# Tracing a nanobody's mutations against a zinc-ribbon protein

A tryptophan on a helix marked this binding site, beside strands and loops that carried a group of cysteines. The target was a zinc-ribbon 15 domain-containing protein from Alphaproteobacteria, and the binder was a nanobody. Every structure and outcome here was computed, and none came from an assay.

Target sequence: MVANFNRLDDLRLASMNVKAECGNCGHVGIVDGPKLWRWFAIHRWDATMTKVADHMRCSVCRRHPTMLTPTETSPSMDFGPCSEAEWKAVVARLRR

Starting nanobody: EVQLLESGGGEVQPGGSLRLSCAASGFTFSSSTMSWYRQAPGKQREWVSTISSDGSTNYAESVKGRFTISRDNAKNTLYLQMSSLRAEDTAVYYCAKIVNDWILDGEDGDDYNYWGQGTLVTVKP

This is the structural model for those sequences.
Amino acid sequence: MVANFNRLDDLRLASMNVKAECGNCGHVGIVDGPKLWRWFAIHRWDATMTKVADHMRCSVCRRHPTMLTPTETSPSMDFGPCSEAEWKAVVARLRR
Amino acid sequence: EVQLLESGGGEVQPGGSLRLSCAASGFTFSSSTMSWYRQAPGKQREWVSTISSDGSTNYAESVKGRFTISRDNAKNTLYLQMSSLRAEDTAVYYCAKIVNDWILDGEDGDDYNYWGQGTLVTVKP
Repeated sequence: MVANFNRLDDLRLASMNVKAECGNCGHVGIVDGPKLWRWFAIHRWDATMTKVADHMRCSVCRRHPTMLTPTETSPSMDFGPCSEAEWKAVVARLRR
Repeated sequence: EVQLLESGGGEVQPGGSLRLSCAASGFTFSSSTMSWYRQAPGKQREWVSTISSDGSTNYAESVKGRFTISRDNAKNTLYLQMSSLRAEDTAVYYCAKIVNDWILDGEDGDDYNYWGQGTLVTVKP
């Protein structure tokens, strides 16, 4: 197991999720790590943990998270496609 | 099916007050993050306020101190108490159920959130 979680790839390999904390309003959410990795992969974005926050905004106050930490805590059901068909639809949209 | 129905809009004089309501059904209201947005004629829709499932609130800078968001989980109803209204507050106000805790780049603006039909608030000049 990687001792440091420097990339979303490391979290995916360890089946870890992401605890995202908003330093402005204190909101905390648990994002599905493998889904987040896949979202970044299909968009071809930099998956380095220091860059991940740039693509995220708090649903409460709309600022970037100030802290992203690995966690085994289960995510909410709030993020992203739920089936391969939905994932394929997103990819099709992106490749148009 | 998620349904959100706004009410309480109308005409008001500057400095006046209105209370907007949003009746929610088709989902577990008490565990949902809820927001108000507004759209003035010819402008993009803008965020106004959000209340999380634990009751934590946040406000756009333009409405802080004048608007209060609240929820009644027993009645599945979201509220926006608006005070000290100004002409700039004239807009259609929308209730929204927020699906994601975090908003990702690359999402369509409406892909995951649910929206009501809107209620018009007019503040006379």

Numbering runs sequentially along each chain, not by an antibody scheme. At the start, the binder's CDR3 loop supplied most of the interface, following the target's backbone from Ser59 to His55 and reaching that tryptophan, Trp39. Each trial mutated the running best and was compared with it.

## Trial 1: N100P

For N100P, the predicted outcome was essentially no change in affinity. This CDR3 position kept its backbone hydrogen bond to target Ser59, suggesting that the bond used the carbonyl, since proline has no amide hydrogen. Binder Trp102 also reached target His27, without evident benefit. The starting design remained the running best.

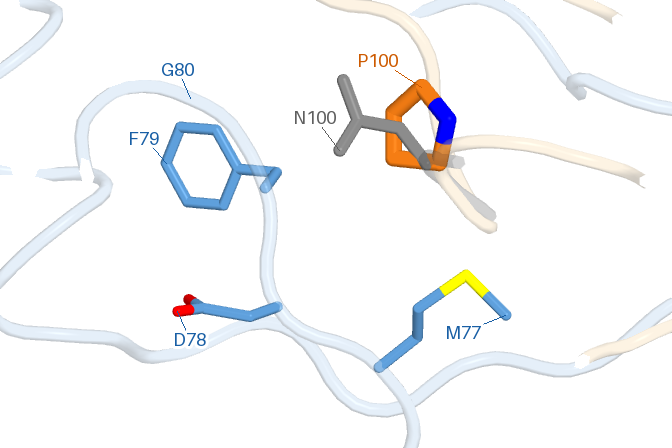
N100P is shown with the old side chain in gray, the new one in orange, and target Met77, Asp78, Phe79 and Gly80 in blue. Only one of the repeated predictions is pictured each time, with dashes for its possible hydrogen bonds; the description keeps to bonds found in a majority of the models.

## Trial 2: T33I

T33I was predicted to improve binding. In CDR1, Thr33 had made no lasting contact, whereas isoleucine rested against target Val60. Pairing these nonpolar side chains probably helped, although binder Trp47 also shifted from Val60 to target Arg62, and binder Tyr112 reached target Gly80. The mutation was carried forward.

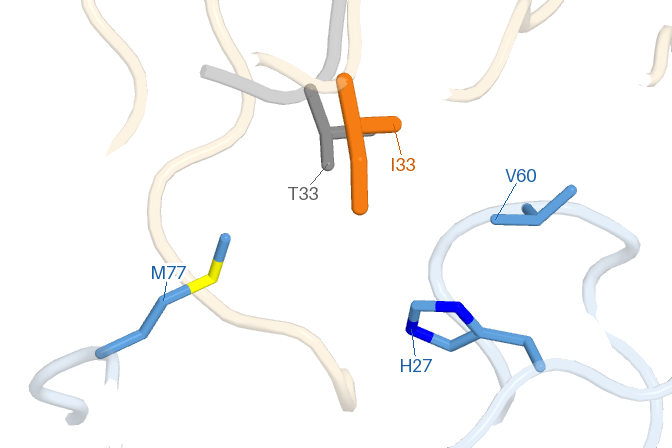
T33I is shown with target His27, Val60 and Met77.

## Trial 3: D101W

The computed verdict on the D101W variant was an impaired binder. Tryptophan kept this CDR3 position's backbone bonds to target Ser59 but lost aspartate's hydrogen bond to target His27 and its contact with Gly29. It leaned on target Val60, which binder Ile33 and Asn58 no longer touched, so the large ring may have displaced useful neighbours. Asp101 stayed.

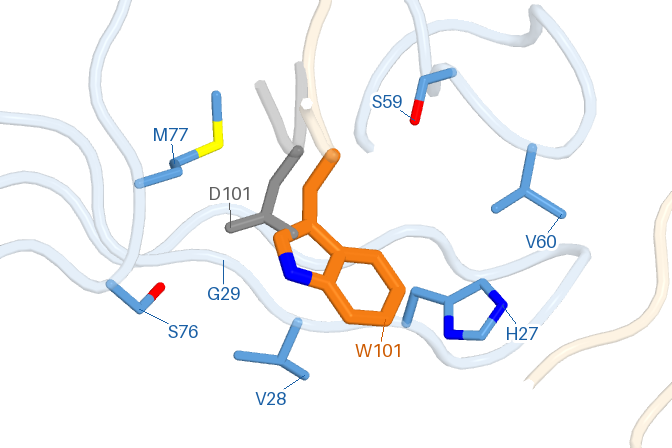
D101W is shown with target His27, Gly29, Ser59, Val60 and Met77.

## Trial 4: T50S and D105N

For T50S with D105N, the predicted outcome was a loss of affinity. In CDR2, Ser50 still touched target Val60 and added a hydrogen bond to the Ser59 backbone. In CDR3, Asn105 kept its backbone bonds but lost aspartate's additional hydrogen bond to target His55. An acid may suit that histidine better, though neither mutation was tested alone. Both were dropped.

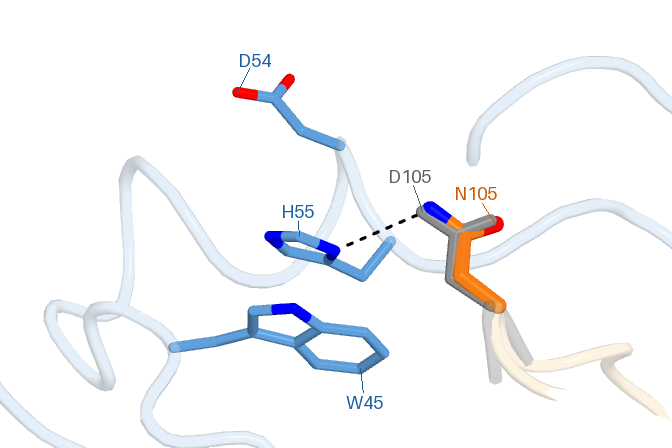
D105N is shown with target Trp45, Asp54 and His55.

## Trial 5: G106N

G106N had no appreciable effect on predicted binding. Gly106 in CDR3 had only grazed the target, while asparagine lay against target His43 and Trp45 and hydrogen-bonded to the histidine. Polar groups must shed water to make such bonds, which may have cancelled the benefit. Glycine was retained.

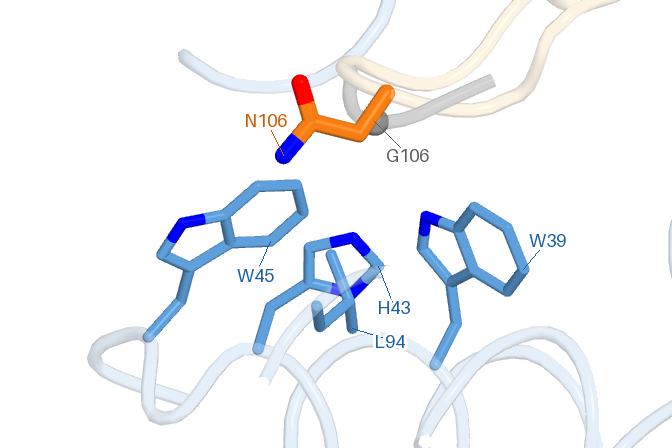
G106N is shown with target Trp39, His43, Trp45 and Leu94.

## Trial 6: W102F

The W102F variant was computed to be an improved binder. Trp102 in CDR3 had occupied a pocket lined by target residues including Ala20, Cys22, Gly29, Met56, Cys58 and Pro65. Phenylalanine kept that lining and added Val28, though a backbone bond to target Ser59 disappeared. Nearby, binder Asn100 gained contacts with target Met77 and Asp78. The smaller ring perhaps let the loop settle more comfortably, and it joined the running best.

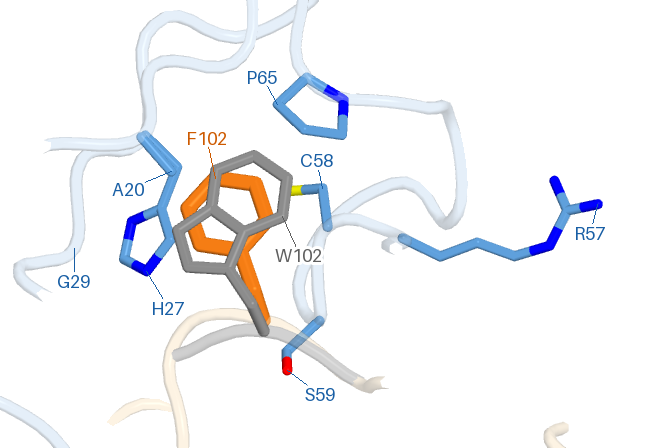
W102F is shown with target Ala20, His27, Gly29, Cys58 and Pro65.

## Trial 7: I33Q and N100V

Combining I33Q and N100V brought a predicted loss of affinity. Binder Ile33 had only brushed target His27 and Val60 in this model, and glutamine formed a hydrogen bond to His27. Binder Val100 still touched target Met77 but lost asparagine's contact with Phe79 and its bond to the Asp78 backbone. Either those losses or a polar group near Val60 could have been responsible. Neither mutation was kept.

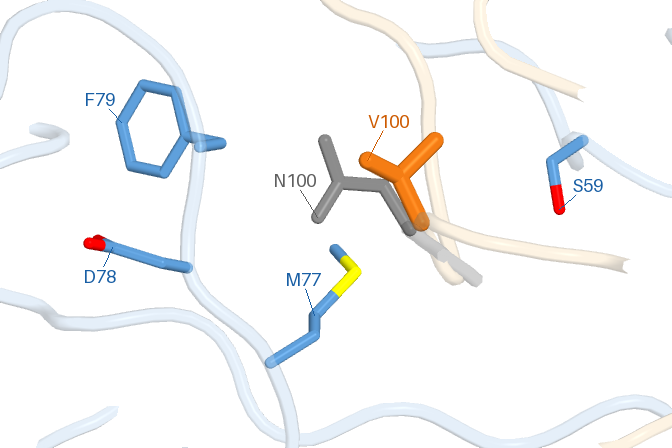
N100V is shown with target Ser59, Met77, Asp78 and Phe79.

## Trial 8: G109E

G109E strengthened the modelled binding. Gly109 in CDR3 had lacked a steady partner, whereas glutamate formed a salt bridge with target Arg62. Binder Glu107 also gained contact with target Phe79. Placing a negative charge within reach of the arginine was the likeliest source of the gain, and Glu109 was carried forward.

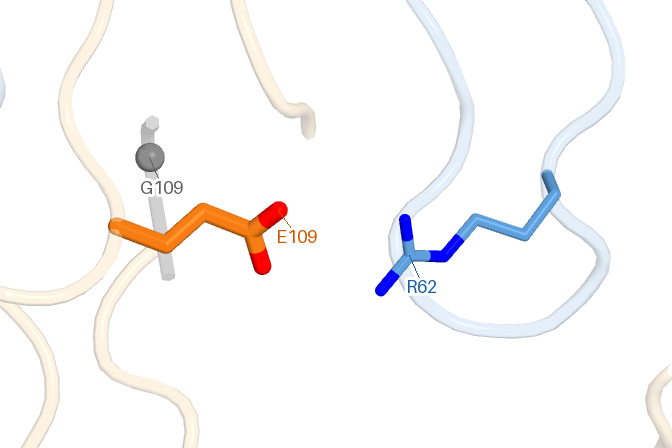
G109E is shown with target Arg62.

## Trial 9: S52F and I98N

For the variant with S52F and I98N, the computed verdict was a severely impaired binder. Beforehand, Ser52 in CDR2 had touched target Val60, and Ile98 in CDR3 had skimmed target Ser59. The variant could not be placed reliably on the target, so no new contacts could explain the result. Crowding by phenylalanine and loss of nonpolar support for CDR3 were both possible. The pair was discarded.

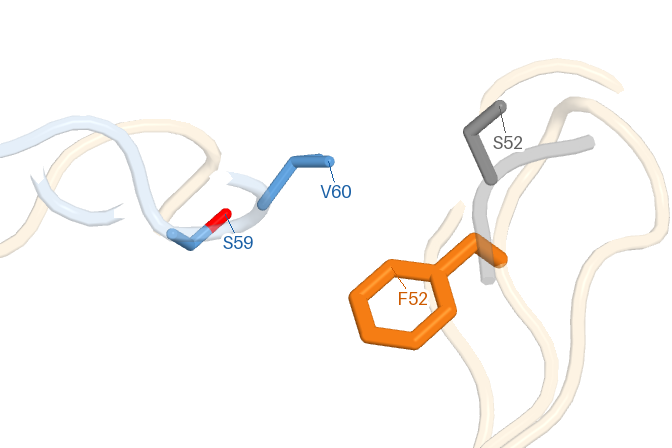
S52F is shown with target Ser59 and Val60.

## Trial 10: N58Y and D105E

For N58Y with D105E, the predicted outcome was a gain of affinity. In CDR2, Tyr58 kept asparagine's contacts with target Val60 and Cys61 and extended to Cys25. In CDR3, Glu105 preserved aspartate's interactions with target Trp39, Trp45 and His55. Binder Tyr112 also engaged target Phe79 and the Gly80 backbone. Broader coverage by the new ring and the acid's longer reach were both plausible contributors, and the pair entered the running best.

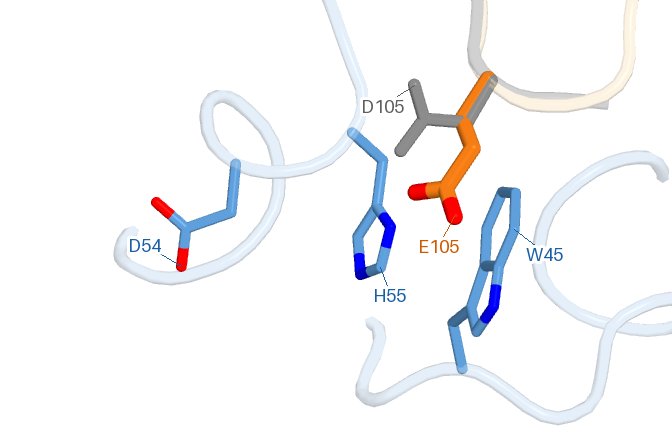
D105E is shown with target Trp45, Asp54 and His55.

## Trial 11: E109R

E109R was predicted to weaken binding. The salt bridge to target Arg62 vanished, and the binder's new arginine found no steady partner, as might be expected near another positive charge. Together with trial 8, this reversal supported charge pairing as the role of Glu109, which stayed.

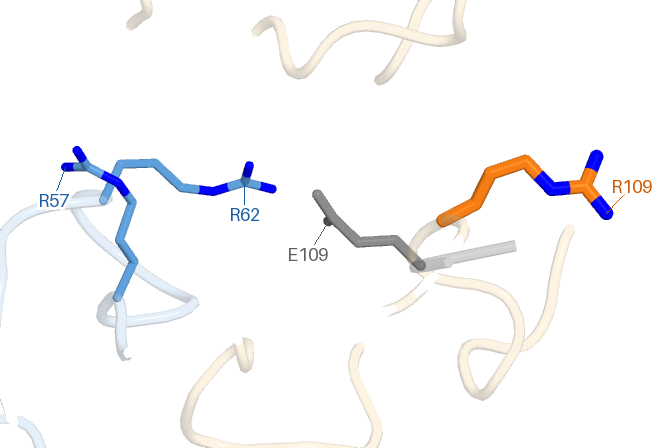
E109R is shown with target Arg57 and Arg62.

## Trial 12: E105D and E109G

The variant with E105D and E109G was modelled as an impaired binder. Both mutations restored starting residues. Binder Asp105 made the same contacts as glutamate, while Gly109 gave up the salt bridge to target Arg62. Binder Asp110 took over that bridge, but Glu107 and Tyr112 lost their hold on target Phe79. The substitute bridge may have required a less favorable loop arrangement. Both glutamates were retained.

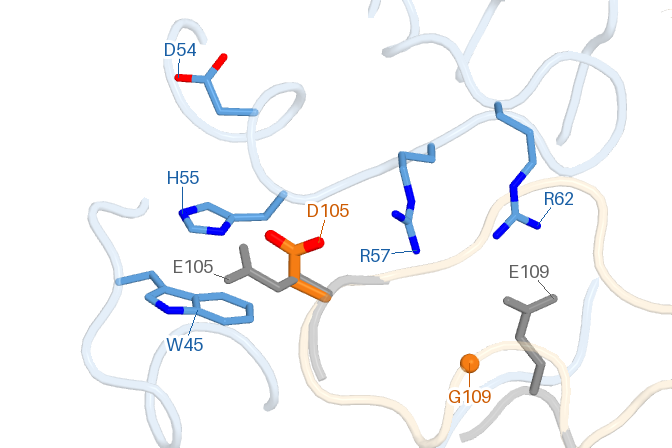
E105D and E109G are shown with target Trp45, Asp54, His55, Arg57 and Arg62.

## Trial 13: L104S

For L104S, the prediction was a loss of affinity. Leu104 in CDR3 had nestled among target Leu36, Trp39 and Phe79. Serine hydrogen-bonded to Trp39 and the target's His55 backbone, but of the earlier packing only that against Phe79 survived. The new bonds apparently could not repay the lost hydrophobic burial, and leucine stayed.

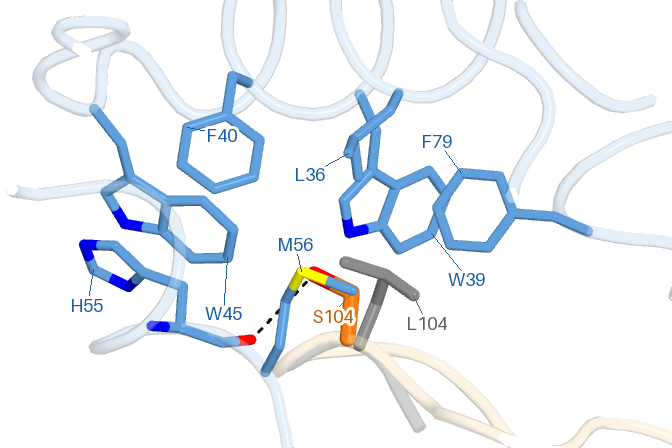
L104S is shown with target Leu36, Trp39, His55 and Phe79.

## Trial 14: L104Q and G106V

Together, L104Q and G106V greatly weakened predicted binding. Binder Gln104 touched the same residues as leucine but brought a polar amide into their hydrophobic pocket. Val106 lost glycine's light contact with target Trp39 and His43, and binder Asn100 let go of target Met77 and Asp78. Burying the amide, restricting the loop with valine, or both may have caused the decline. The running best was unchanged.

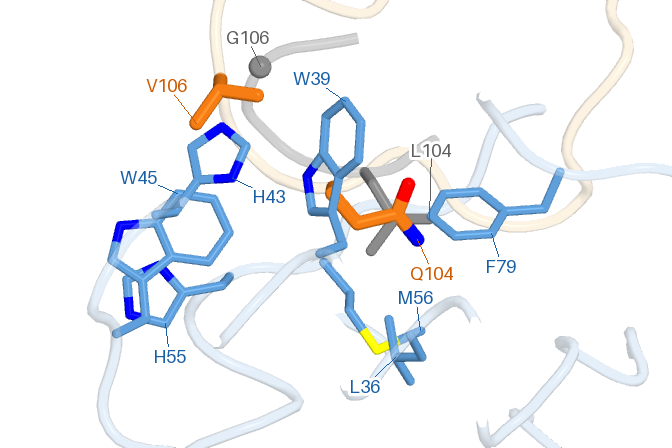
L104Q and G106V are shown with target Leu36, Trp39, His43, Trp45 and Phe79.

## Trial 15: S52T and N100I

The computed verdict on the variant with S52T and N100I was an improved binder. Binder Ser52 had no steady contact by this stage, and threonine just reached target Val60. Binder Ile100 kept the backbone bond to target Ser59 and the contact with Met77, trading a hydrogen bond to the Asp78 backbone for packing against Phe79. Isoleucine may have suited that nonpolar surface, but its share could not be separated from threonine's. Both were carried forward.

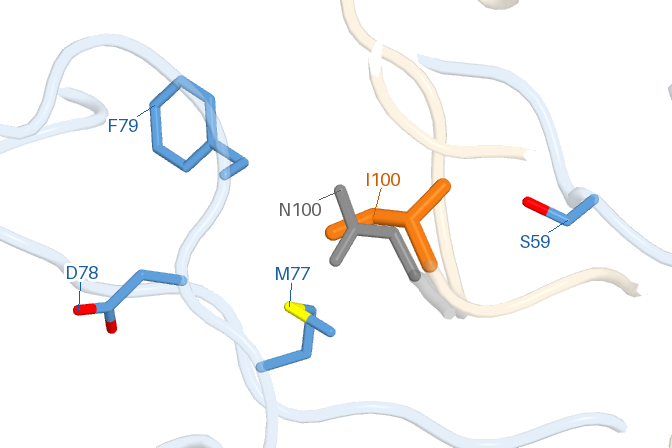
N100I is shown with target Ser59, Met77, Asp78 and Phe79.

## Trial 16: I98F and L104I

For I98F with L104I, the predicted outcome was a large loss of affinity. Binder Phe98 pressed against target Ser59, which isoleucine had only skimmed. Binder Ile104 kept leucine's partners and added target Met56. These contacts did not explain the loss, although extra bulk at 98 or altered branching at 104 might have strained CDR3. Neither mutation was kept.

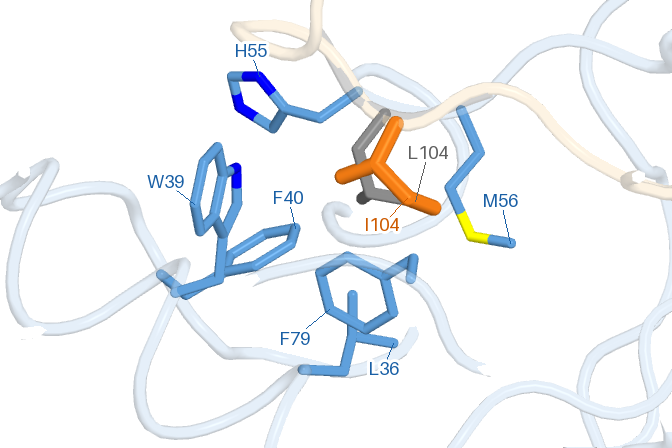
L104I is shown with target Leu36, Trp39, Met56 and Phe79.

## What this target wants from a binder

The overall best design came from trial 15 and carried T33I, S52T, N58Y, N100I, W102F, D105E and G109E. It was predicted to bind far better than the starting nanobody, with a confidently modelled interface.

Final sequence: EVQLLESGGGEVQPGGSLRLSCAASGFTFSSSIMSWYRQAPGKQREWVSTITSDGSTYYAESVKGRFTISRDNAKNTLYLQMSSLRAEDTAVYYCAKIVIDFILEGEDEDDYNYWGQGTLVTVKP

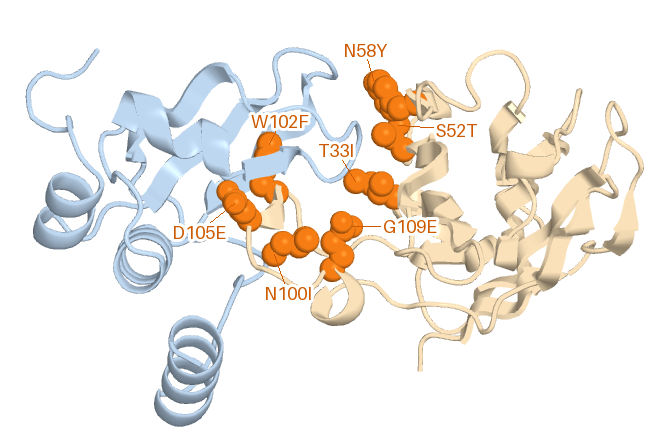
The final complex is shown with the target in pale blue, the binder in pale orange, and side chains that differ from the start as orange spheres.

The predictions favored a CDR3 whose backbone, at positions 101, 103 and 105, paired with target Ser59, Arg57 and His55. Hydrophobic anchors lay between those positions: phenylalanine in preference to tryptophan at 102, and leucine at 104 against target Leu36, Trp39 and Phe79. Acids were favored at 101 near target His27, at 109 opposite Arg62 and, less certainly, at 105 near His55.

Around this core, the predictions favored nonpolar cover for target Val60 from binder Ile33. Binder Tyr58 and Thr52 near the same valine, and Ile100 on target Met77 and Phe79, fitted that pattern, though each was tested only in a pair.

The predictions argued against tryptophan at binder position 101, serine at 104 and a positive charge at 109. Every variant that replaced Leu104 or Ile98 fared worse, although Ile98 was never changed alone. Added contacts were an unreliable guide by themselves, and the fit of a side chain's size, polarity and charge to its surroundings appeared to matter more.